Designing an antibody Fv against an EfeO-type cupredoxin-like protein

The target is an EfeO-type cupredoxin-like domain-containing protein from a Candidatus Bathyarchaeota archaeon: MRPVGVGNTAVFTVVMADEGANVGFNGSKFQPPPWPVMNVTLGQNVIIHVINNDSVEAHGFQIATYFSQGLGQAGLAPGKCFDVRFTATIAGSFMVTCDIFCVIHQFMLDGVLNVSP

The starting Fv, numbered sequentially along each chain: VH: EVQLQESGPSLVKPSQTLSLTCSVTGDSITSNWWSWIRKFPGNKLEYMGYIANDGGTLYHPSLKSRISITRDTSKNQHYLQLSSVTTEDTATYYCANFRLDYWGEGTLVTVSA VL: DIVLTQSPATLSVTPGDSVSLSCRASQSIRFYLHWYQQKSHESPRLLIKYATQSVSGIPSRFSGSGSGTDFTLSINSVETEDFGMYFCQQIDEFPYTFGGGTKLEIK

Co-folded model of the target and the binder:
């Protein structure tokens, strides 16, 4: 068996929820913005495990530049997961937000992906 | 740069429907969430509600029987309708983005017989 | 609904003075408070977000402090263009609500 993947990969988990310790993105309701903060370096491959742990609402997930409208208008359904994958080819800071209707949107505005040169 | 401009009648009679248009330039309305806010005489501000980028809406509970926020994506406009108005609905009406860092110029609507 | 009480209602000062404006919430809103300025015949302008965070394009003489229920907007060395209305807003809980405002005027 040979290894799959390369050592130049950053892996993150983002939980979306409307109750409990993780309300917002990874509990962003309870953390001063920006939250969550995902730091990578230019050229890294990125995998983000996105989990909708809300039992009722769908939620959106987007990263400016890197993952826009990738879940479509329906977003990620209650209880479902999705893997976001890209290579960090542009340096900078990129907002991570919910891009569909939800009643907790004010907590899902201030995630950030930082891509360092 | 995103710019917003309200338009519509400045005078509305009691019991009629107040209807306003917010025209957005510099961005697509499907890329953002949009708010309506009003400022009453006496400097009281009220957040009326919002429309999400997918068209979903949330309204202030005191207005939910009378308010409708809609959009026309082909015209890059969103709209406020407030039915059964009274003189207490006299205010300056603003459209803005959800973060409230971009505001329209505001439009005064007077409700008078 | 969360009530925000701003004080004083009017604050009369001379340019160059340093001032503090108060906003108190009826329940904890943690850091979910924004500050806005509105000059005559203008739209509101965001000054401070999340109680303490700076906003691009806003002069550094504006700063925010506090958390929970007690919040302060500070203006270090007031300038003539600073006169007008100041509002706080909470976004912890819908409906989002504004304070009644503080008028900053020339003495």
């Amino acid at each position: 068996m040979r290894p799959v993947g390369v050592g130049n990969t950053a892996v993150f988990t983002v939980v979306m929820a409307d109750e409990g310790a993780n309300v917002g993105f990874n509990g962003s309701k309870f953390q001063p913005p920006p939250w969550p903060v995902m730091n990578v370096t230019l050229g890294q491959n990125v995998i983000i495990h996105v989990i909708n742990n809300d039992s009722v609402e769908a939620h959106g997930f987007q990263i400016a530049t890197y993952f826009s409208q990738g879940l479509g208008q329906a977003g990620l359904a209650p209880g479902k997961c999705f893997d976001v994958r890209f290579t960090a080819t542009i340096a900078g800071s990129f907002m991570v937000t919910c891009d569909i209707f939800c009643v907790i949107h004010q907590f899902m505005l201030d995630g950030v992906l930082n891509v360092s040169p | 740069e995103v710019q917003l401009q309200e338009s519509g009648p400045s005078l509305v009679k009691p019991s009629q429907t107040l209807s306003l248009t917010c025209s957005v330039t510099g961005d697509s309305i499907t890329s953002n969430w949009w708010s309506w806010i009003r400022k009453f005489p006496g400097n009281k501000l009220e957040y009326m509600g919002y429309i999400a980028n997918d068209g979903g809406t949330l309204y202030h509970p005191s207005l939910k029987s009378r308010i409708s926020i809609t959009r026309d994506t082909s015209k890059n406009q969103h709209y406020l309708q407030l039915s059964s108005v009274t003189t207490e609905d006299t205010a300056t009406y603003y459209c803005a983005n959800f973060r409230l860092d971009y505001w329209g110029e505001g439009t005064l609507v007077t409700v008078s017989a | 609904d969360i009530v925000l009480t701003q004080s004083p209602a009017t604050l009369s000062v001379t340019p160059g003075d340093s001032v503090s404006l108060s906003c108190r919430a009826s329940q904890s809103i943690r850091f979910y408070l924004h500050w806005y300025q509105q000059k005559s015949h203008e739209s509101p302008r965001l000054l401070i977000k999340y109680a303490t965070q700076s906003v691009s394009g806003i002069p550094s003489r504006f700063s925010g402090s506090g958390s929970g229920t007690d919040f302060t907007l500070s203006i270090n060395s007031v300038e003539t263009e600073d006169f007008g209305m100041y509002f706080c807003q909470q976004i912890d809980e819908f409906p989002y609500t504004f304070g009644g405002g503080t008028k900053l005027e020339i003495k």

All structures and effects described here are a model's predictions, not verified by measurement.

Q: Is heavy-chain Asp54Asn/Thr57Ala predicted to impair binding?

A: Yes, severely. In CDR-H2, Asp54 lies against target Ile100 and Phe101 and hydrogen-bonds to the Phe101 backbone, whereas Asn54 meets target Gln73 instead. Heavy-chain Tyr50 also loses its bond to the target Cys102 backbone, suggesting a loosened grip on this loop. Position 57 only grazes Phe101 either way. The starting design remains the baseline.

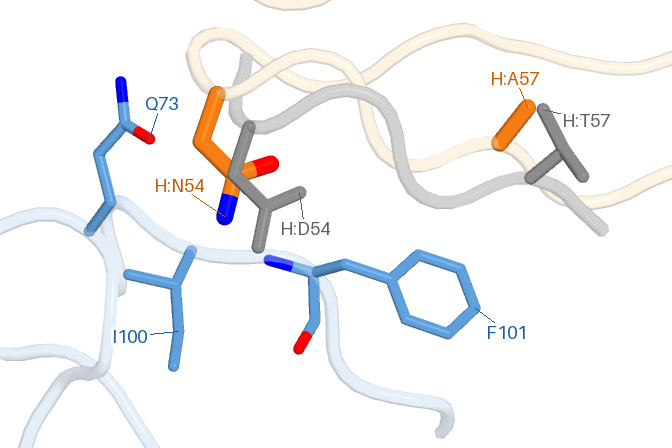
Heavy-chain Asp54Asn/Thr57Ala with target Gln73, Ile100 and Phe101, with old side chains gray, new ones orange and target residues blue. Dashes in these pictures mark polar contacts in a single prediction; a bond that most other predictions lack is treated as absent in the text.

Q: True or false: heavy-chain Trp33Phe/Asp54Asn/Thr57Ala with light-chain Tyr32Leu changes predicted binding very little.

A: False; it improves, and this becomes the baseline. Phe33 in CDR-H1 keeps tryptophan's contacts with target Ile100, Phe101 and His105. Leu32 in CDR-L1 retains target Phe107 but gives up backbone bonds to target Ser28 and Lys29. This time Asn54 holds Ile100 and the Phe101 backbone. Only Phe33 and Leu32 distinguish this variant from the previous one, so one or both smaller side chains may let the Fv settle better.

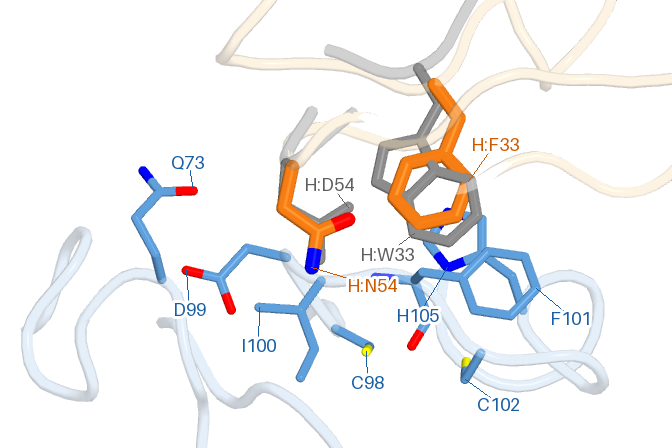
Heavy-chain Trp33Phe/Asp54Asn with target Ile100, Phe101 and His105.

Q: How does light-chain Tyr50Ala/Tyr96Asn alter modelled recognition?

A: It worsens sharply, leaving no reliable binding geometry. Tyr50 in CDR-L2 rests on target Pro33 and hydrogen-bonds to target Asp110, while Tyr96 in CDR-L3 both touches and bonds to target Gln106. The shorter replacements probably cannot span these gaps. The baseline stands.

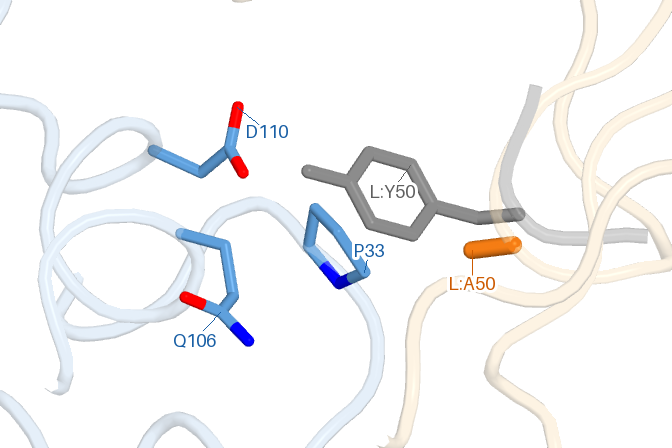
Light-chain Tyr50Ala with target Pro33, Gln106 and Asp110.

Q: Judge heavy-chain Gly56Tyr with light-chain Leu32Met: does predicted binding drop?

A: Yes, so neither is kept. Met32 meets target Phe107 as leucine does, and Tyr56 adds contact with target Phe101. However, heavy-chain Tyr50 loses its bond to target Cys102, and heavy-chain Asn54 leaves target Ile100. The added ring may disturb its CDR-H2 neighbours.

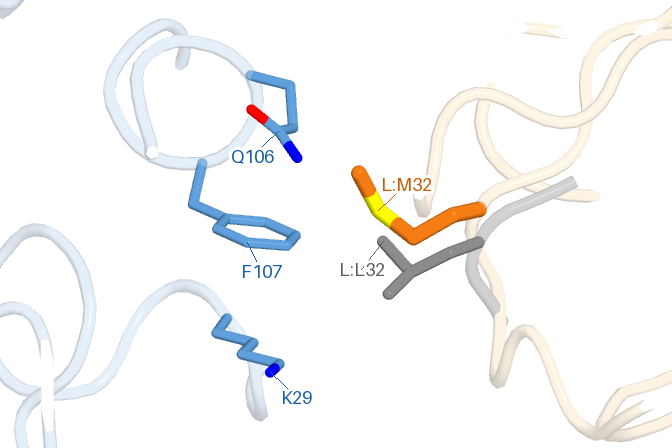
Light-chain Leu32Met with target Lys29, Gln106 and Phe107.

Q: Would heavy-chain Ala52Ile with light-chain Arg30Gln/Phe31Trp/Gln53Leu be expected to bind less well than the baseline?

A: Yes, much less well; the model cannot place it with confidence. Ala52 sits against target Phe101, and Phe31 covers target Phe30 through Pro33, so larger residues may crowd either site. Arg30 bonds to the target Lys29 backbone, and Gln53 to the Pro33 backbone, which leucine's side chain cannot do. No single cause is isolated, and all are discarded.

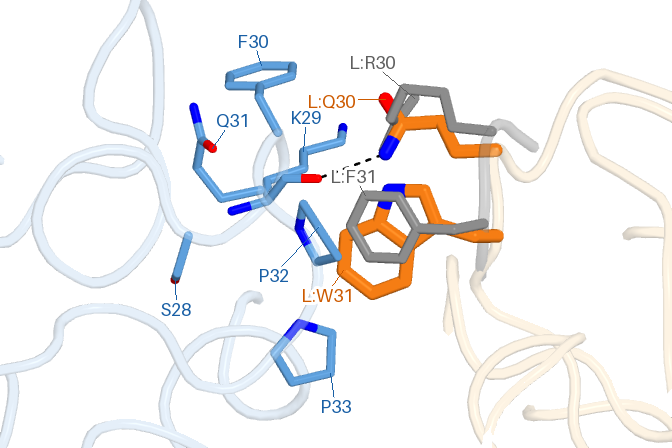
Light-chain Phe31Trp/Arg30Gln with target Ser28 through Pro33.

Q: Statement: heavy-chain Arg99Gly with light-chain Tyr50Ser would impair predicted recognition. True?

A: True, and severely, with no dependable complex emerging. Arg99 in CDR-H3 forms a salt bridge with target Asp110, bonds to the target Leu109 backbone and lies against Met95 and Leu109. Tyr50 also bonds to Asp110, so this acidic residue probably loses both partners. The baseline stays.

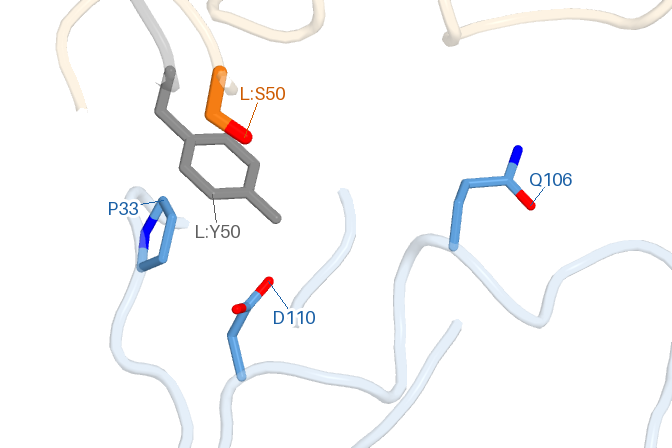
Light-chain Tyr50Ser with target Pro33, Gln106 and Asp110.

Q: Does light-chain Ile91Leu/Tyr96His impair computed binding?

A: Yes, and it is set aside. Leu91 keeps its backbone bond to target Gln106 and adds packing there. His96 still touches Gln106 but lacks tyrosine's hydrogen bond, and light-chain Asp92 loses its own backbone bond to it. Gln106 appears to value polar partners over extra packing.

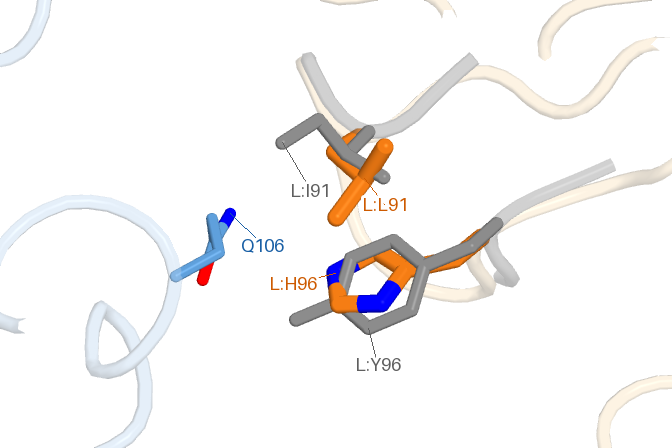
Light-chain Ile91Leu/Tyr96His with target Gln106.

Q: True or false: heavy-chain Tyr50Lys with light-chain Phe31Leu/Leu32Glu/Asp92Arg barely changes predicted binding.

A: False; it deteriorates greatly, and the placement becomes uncertain. Lys50 and Glu32 put charges where side chains had met target Phe101 and Phe107, and Leu31 removes the ring covering target Phe30 through Pro33. Arg92 may also bring positive charge near target Lys29. Any of these could contribute, and none is kept.

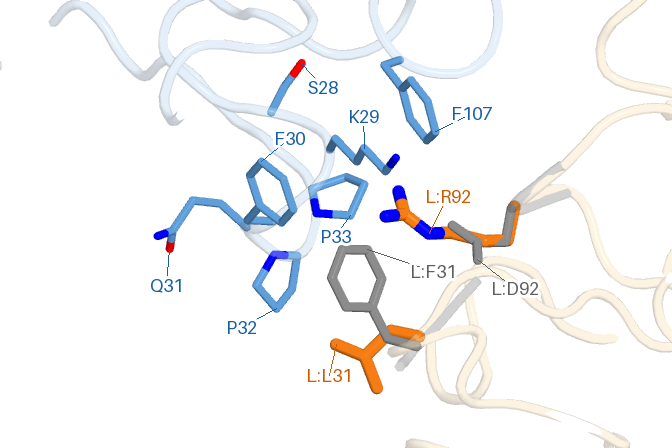
Light-chain Phe31Leu/Asp92Arg, laid onto the baseline's pose, with target Ser28 through Pro33 and Phe107.

Q: How does heavy-chain Ala52Phe/Ala57Thr/Arg99Leu with light-chain Arg30His alter predicted recognition?

A: It worsens greatly, yielding no trustworthy pose. Leu99 cannot replace arginine's salt bridge with target Asp110, and Phe52 may be too bulky beside target Phe101. Position 57 has little contact to lose, while His30 replaces a partner of the target Lys29 backbone. Their shares cannot be separated, and the baseline holds.

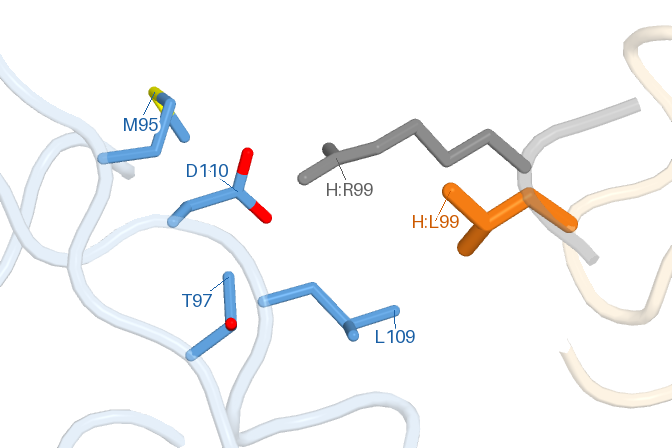
Heavy-chain Arg99Leu with target Met95, Leu109 and Asp110.

Q: Judge heavy-chain Ser31Asn with light-chain Arg30Tyr: does modelled binding drop?

A: No, it climbs, and both join the baseline. Arg30 bonds to the target Lys29 backbone but places like charges close together. Neutral Tyr30 lies against target Lys29 and Phe30, and light-chain Asp92 gains a salt bridge with Lys29. Heavy-chain Leu58 also reaches target Val103. Position 31 makes no lasting contact either way, so relief of repulsion is a plausible explanation, though Tyr30 is not tested alone.

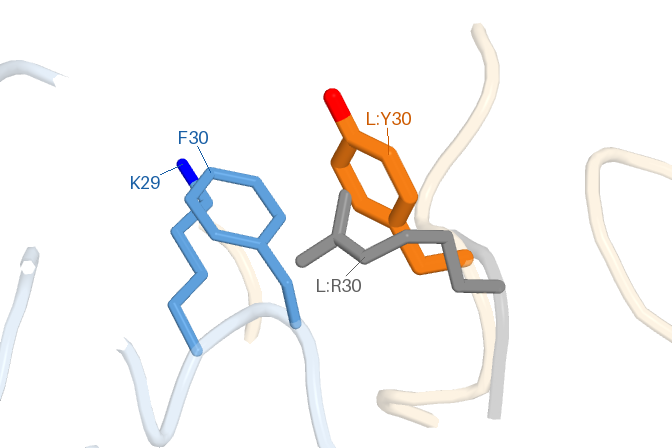
Light-chain Arg30Tyr with target Lys29 and Phe30.

Q: Would heavy-chain Phe33Gly/Phe98Trp be predicted to bind less well?

A: Yes, far less well, with no well-defined complex. Gly33 removes the ring that meets target Ile100, Phe101 and His105. Phe98 in CDR-H3 nestles against target His105, Gln106 and Leu109, where tryptophan may be too large. Both are dropped.

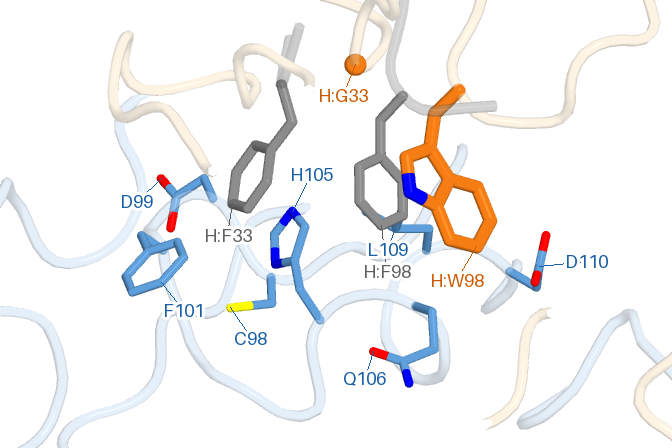
Heavy-chain Phe98Trp/Phe33Gly with target Phe101, His105, Gln106 and Leu109.

Q: Statement: heavy-chain Leu58Lys with light-chain Tyr30Thr would impair modelled recognition. True?

A: True, by a wide margin. Leu58 touches target Phe101 and Val103, but charged Lys58 finds no stable partner on this hydrophobic patch. Thr30 leaves target Phe30 and only brushes Lys29. Heavy-chain Tyr50 and Asn54 also lose their bonds to the target backbone, which a new bond from heavy-chain Asn31 to target Gln69 apparently cannot offset. The baseline remains.

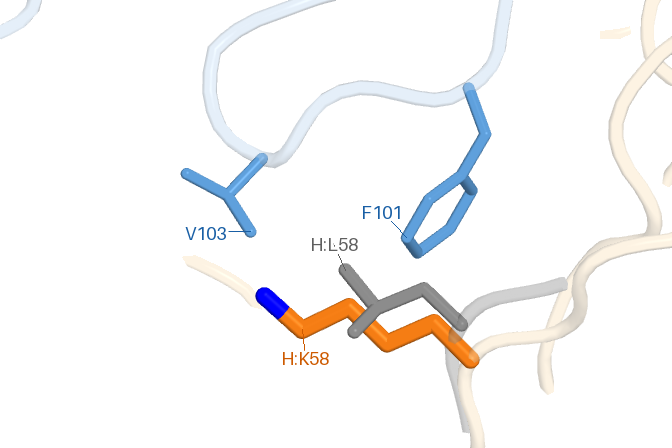
Heavy-chain Leu58Lys with target Phe101 and Val103.

Q: Is heavy-chain Asn31Leu/Tyr50Ile expected to impair binding?

A: Yes, strongly, so it is not adopted. Position 31 stays clear of the target. Ile50 still meets target Phe101 but has no hydroxyl for the Cys102 backbone, and heavy-chain Asn54 lets go of target Ile100 and Phe101. Hydrophobic contact alone seems insufficient at position 50.

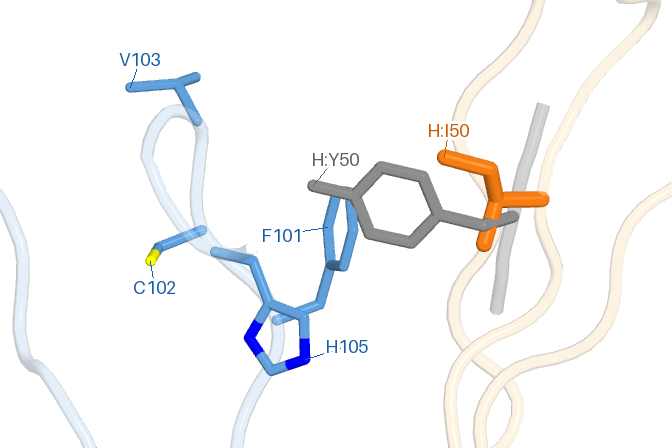
Heavy-chain Tyr50Ile with target Phe101, Cys102 and Val103.

Q: True or false: light-chain Tyr30Asp/Leu32Asn/Tyr50Trp/Asp92Tyr has little effect on predicted binding.

A: False; it falls steeply. Small, polar Asp30 and Asn32 only skim target Lys29, Phe30 and Phe107. Trp50 keeps target Pro33 but loses Asp110, and Tyr92 trades the Lys29 salt bridge for packing. Heavy-chain Asn54 and Leu58 lose contacts too. The damage may be cumulative, and the baseline is retained.

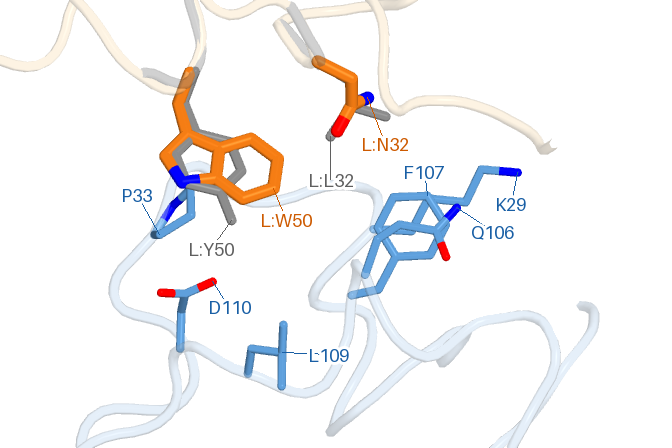
Light-chain Tyr50Trp/Leu32Asn with target Lys29, Pro33, Phe107 and Asp110.

Q: How does heavy-chain Thr30Arg/Phe33Leu alter computed recognition?

A: It becomes much worse, and both are rejected. Position 30 has no persistent target contact before or after. Leu33 keeps target His105 but loses Ile100 and Phe101, suggesting that it takes a broad aromatic ring to span all three.

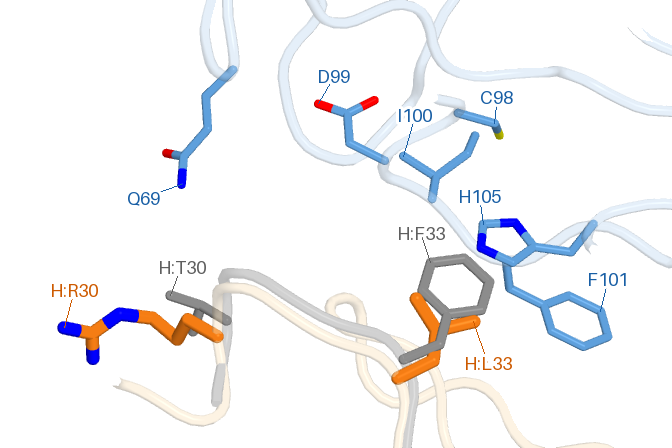
Heavy-chain Phe33Leu/Thr30Arg with target Ile100, Phe101 and His105.

Q: Judge heavy-chain Asn31Gly/Phe33Pro: does predicted binding drop?

A: Yes, sharply, leaving the baseline in place. Gly31, like asparagine, holds nothing on the target. Pro33 reaches only target His105, and heavy-chain Leu58 slips off target Val103. This again fits a need for an aromatic residue at 33, although glycine and proline may also reshape CDR-H1.

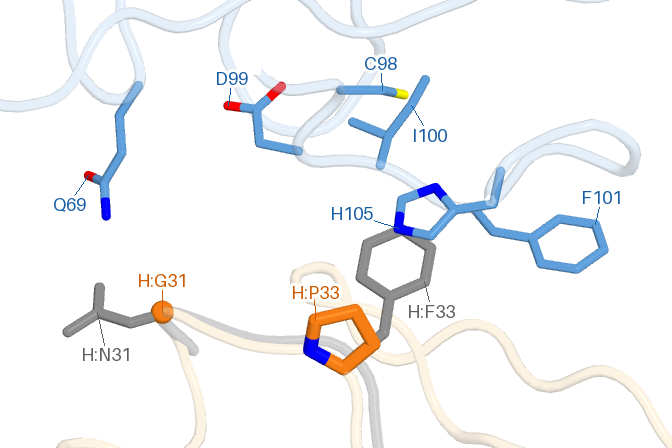
Heavy-chain Phe33Pro/Asn31Gly with target Ile100, Phe101 and His105.

Q: Would heavy-chain Ile29Arg/Leu100Met be expected to bind less well than the baseline?

A: No, it would bind better, and both are kept. Neither position, in CDR-H1 and CDR-H3 respectively, steadily touches the target before or after, and heavy-chain Asn53 loses its contact with target Asp99. The contacts do not explain this gain.

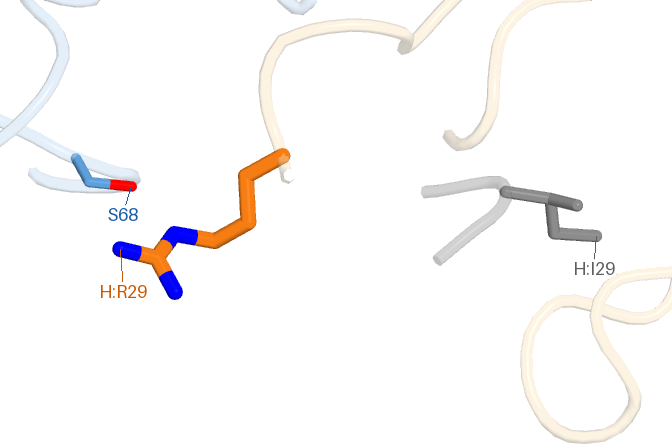
Heavy-chain Ile29Arg with target Ser68, the old binder laid onto the new pose.

The best design carries heavy-chain Ile29Arg/Ser31Asn/Trp33Phe/Asp54Asn/Thr57Ala/Leu100Met and light-chain Arg30Tyr/Tyr32Leu. It has a confidently modelled interface and is predicted to bind far better than the starting Fv.

Its sequence is: VH: EVQLQESGPSLVKPSQTLSLTCSVTGDSRTNNFWSWIRKFPGNKLEYMGYIANNGGALYHPSLKSRISITRDTSKNQHYLQLSSVTTEDTATYYCANFRMDYWGEGTLVTVSA VL: DIVLTQSPATLSVTPGDSVSLSCRASQSIYFLLHWYQQKSHESPRLLIKYATQSVSGIPSRFSGSGSGTDFTLSINSVETEDFGMYFCQQIDEFPYTFGGGTKLEIK

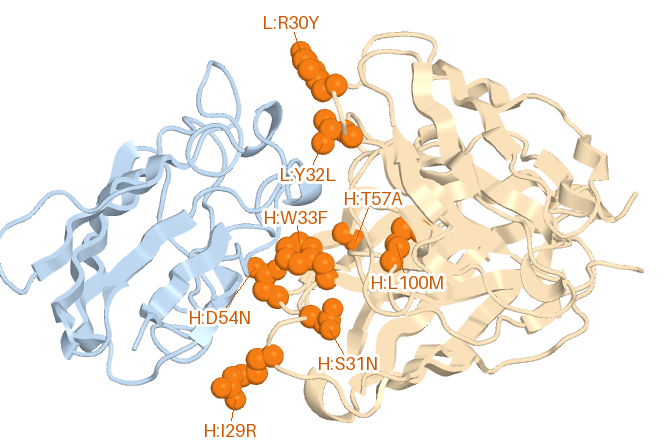
The final complex, with the target pale blue, the binder pale orange and side chains that differ from the start as orange spheres.

Around target Ile100 through His105, the predictions favor heavy-chain residues that combine hydrophobic packing with hydrogen bonds to the target backbone. These are an aromatic Phe33, a small Ala52 and a nonpolar Leu58, with Tyr50 and Asn54 supplying the bonds. Target Gln106 is held by heavy-chain Phe98, the light-chain Tyr96 hydroxyl and the light-chain backbone at 91 and 92. Target Asp110 pairs with positively charged heavy-chain Arg99 and hydrogen-bonding light-chain Tyr50.

Along target Lys29 through Pro33, the predictions favor neutral rings at light-chain 30 and 31, with acidic light-chain Asp92 facing the lysine and light-chain Leu32 covering target Phe107. They argue against positive charge near Lys29, charges on the hydrophobic patches, extra bulk at heavy-chain 52, and losing the ring at heavy-chain 33 or the hydroxyls of the bonding tyrosines. Because every round combines substitutions, these preferences for individual positions remain inferences.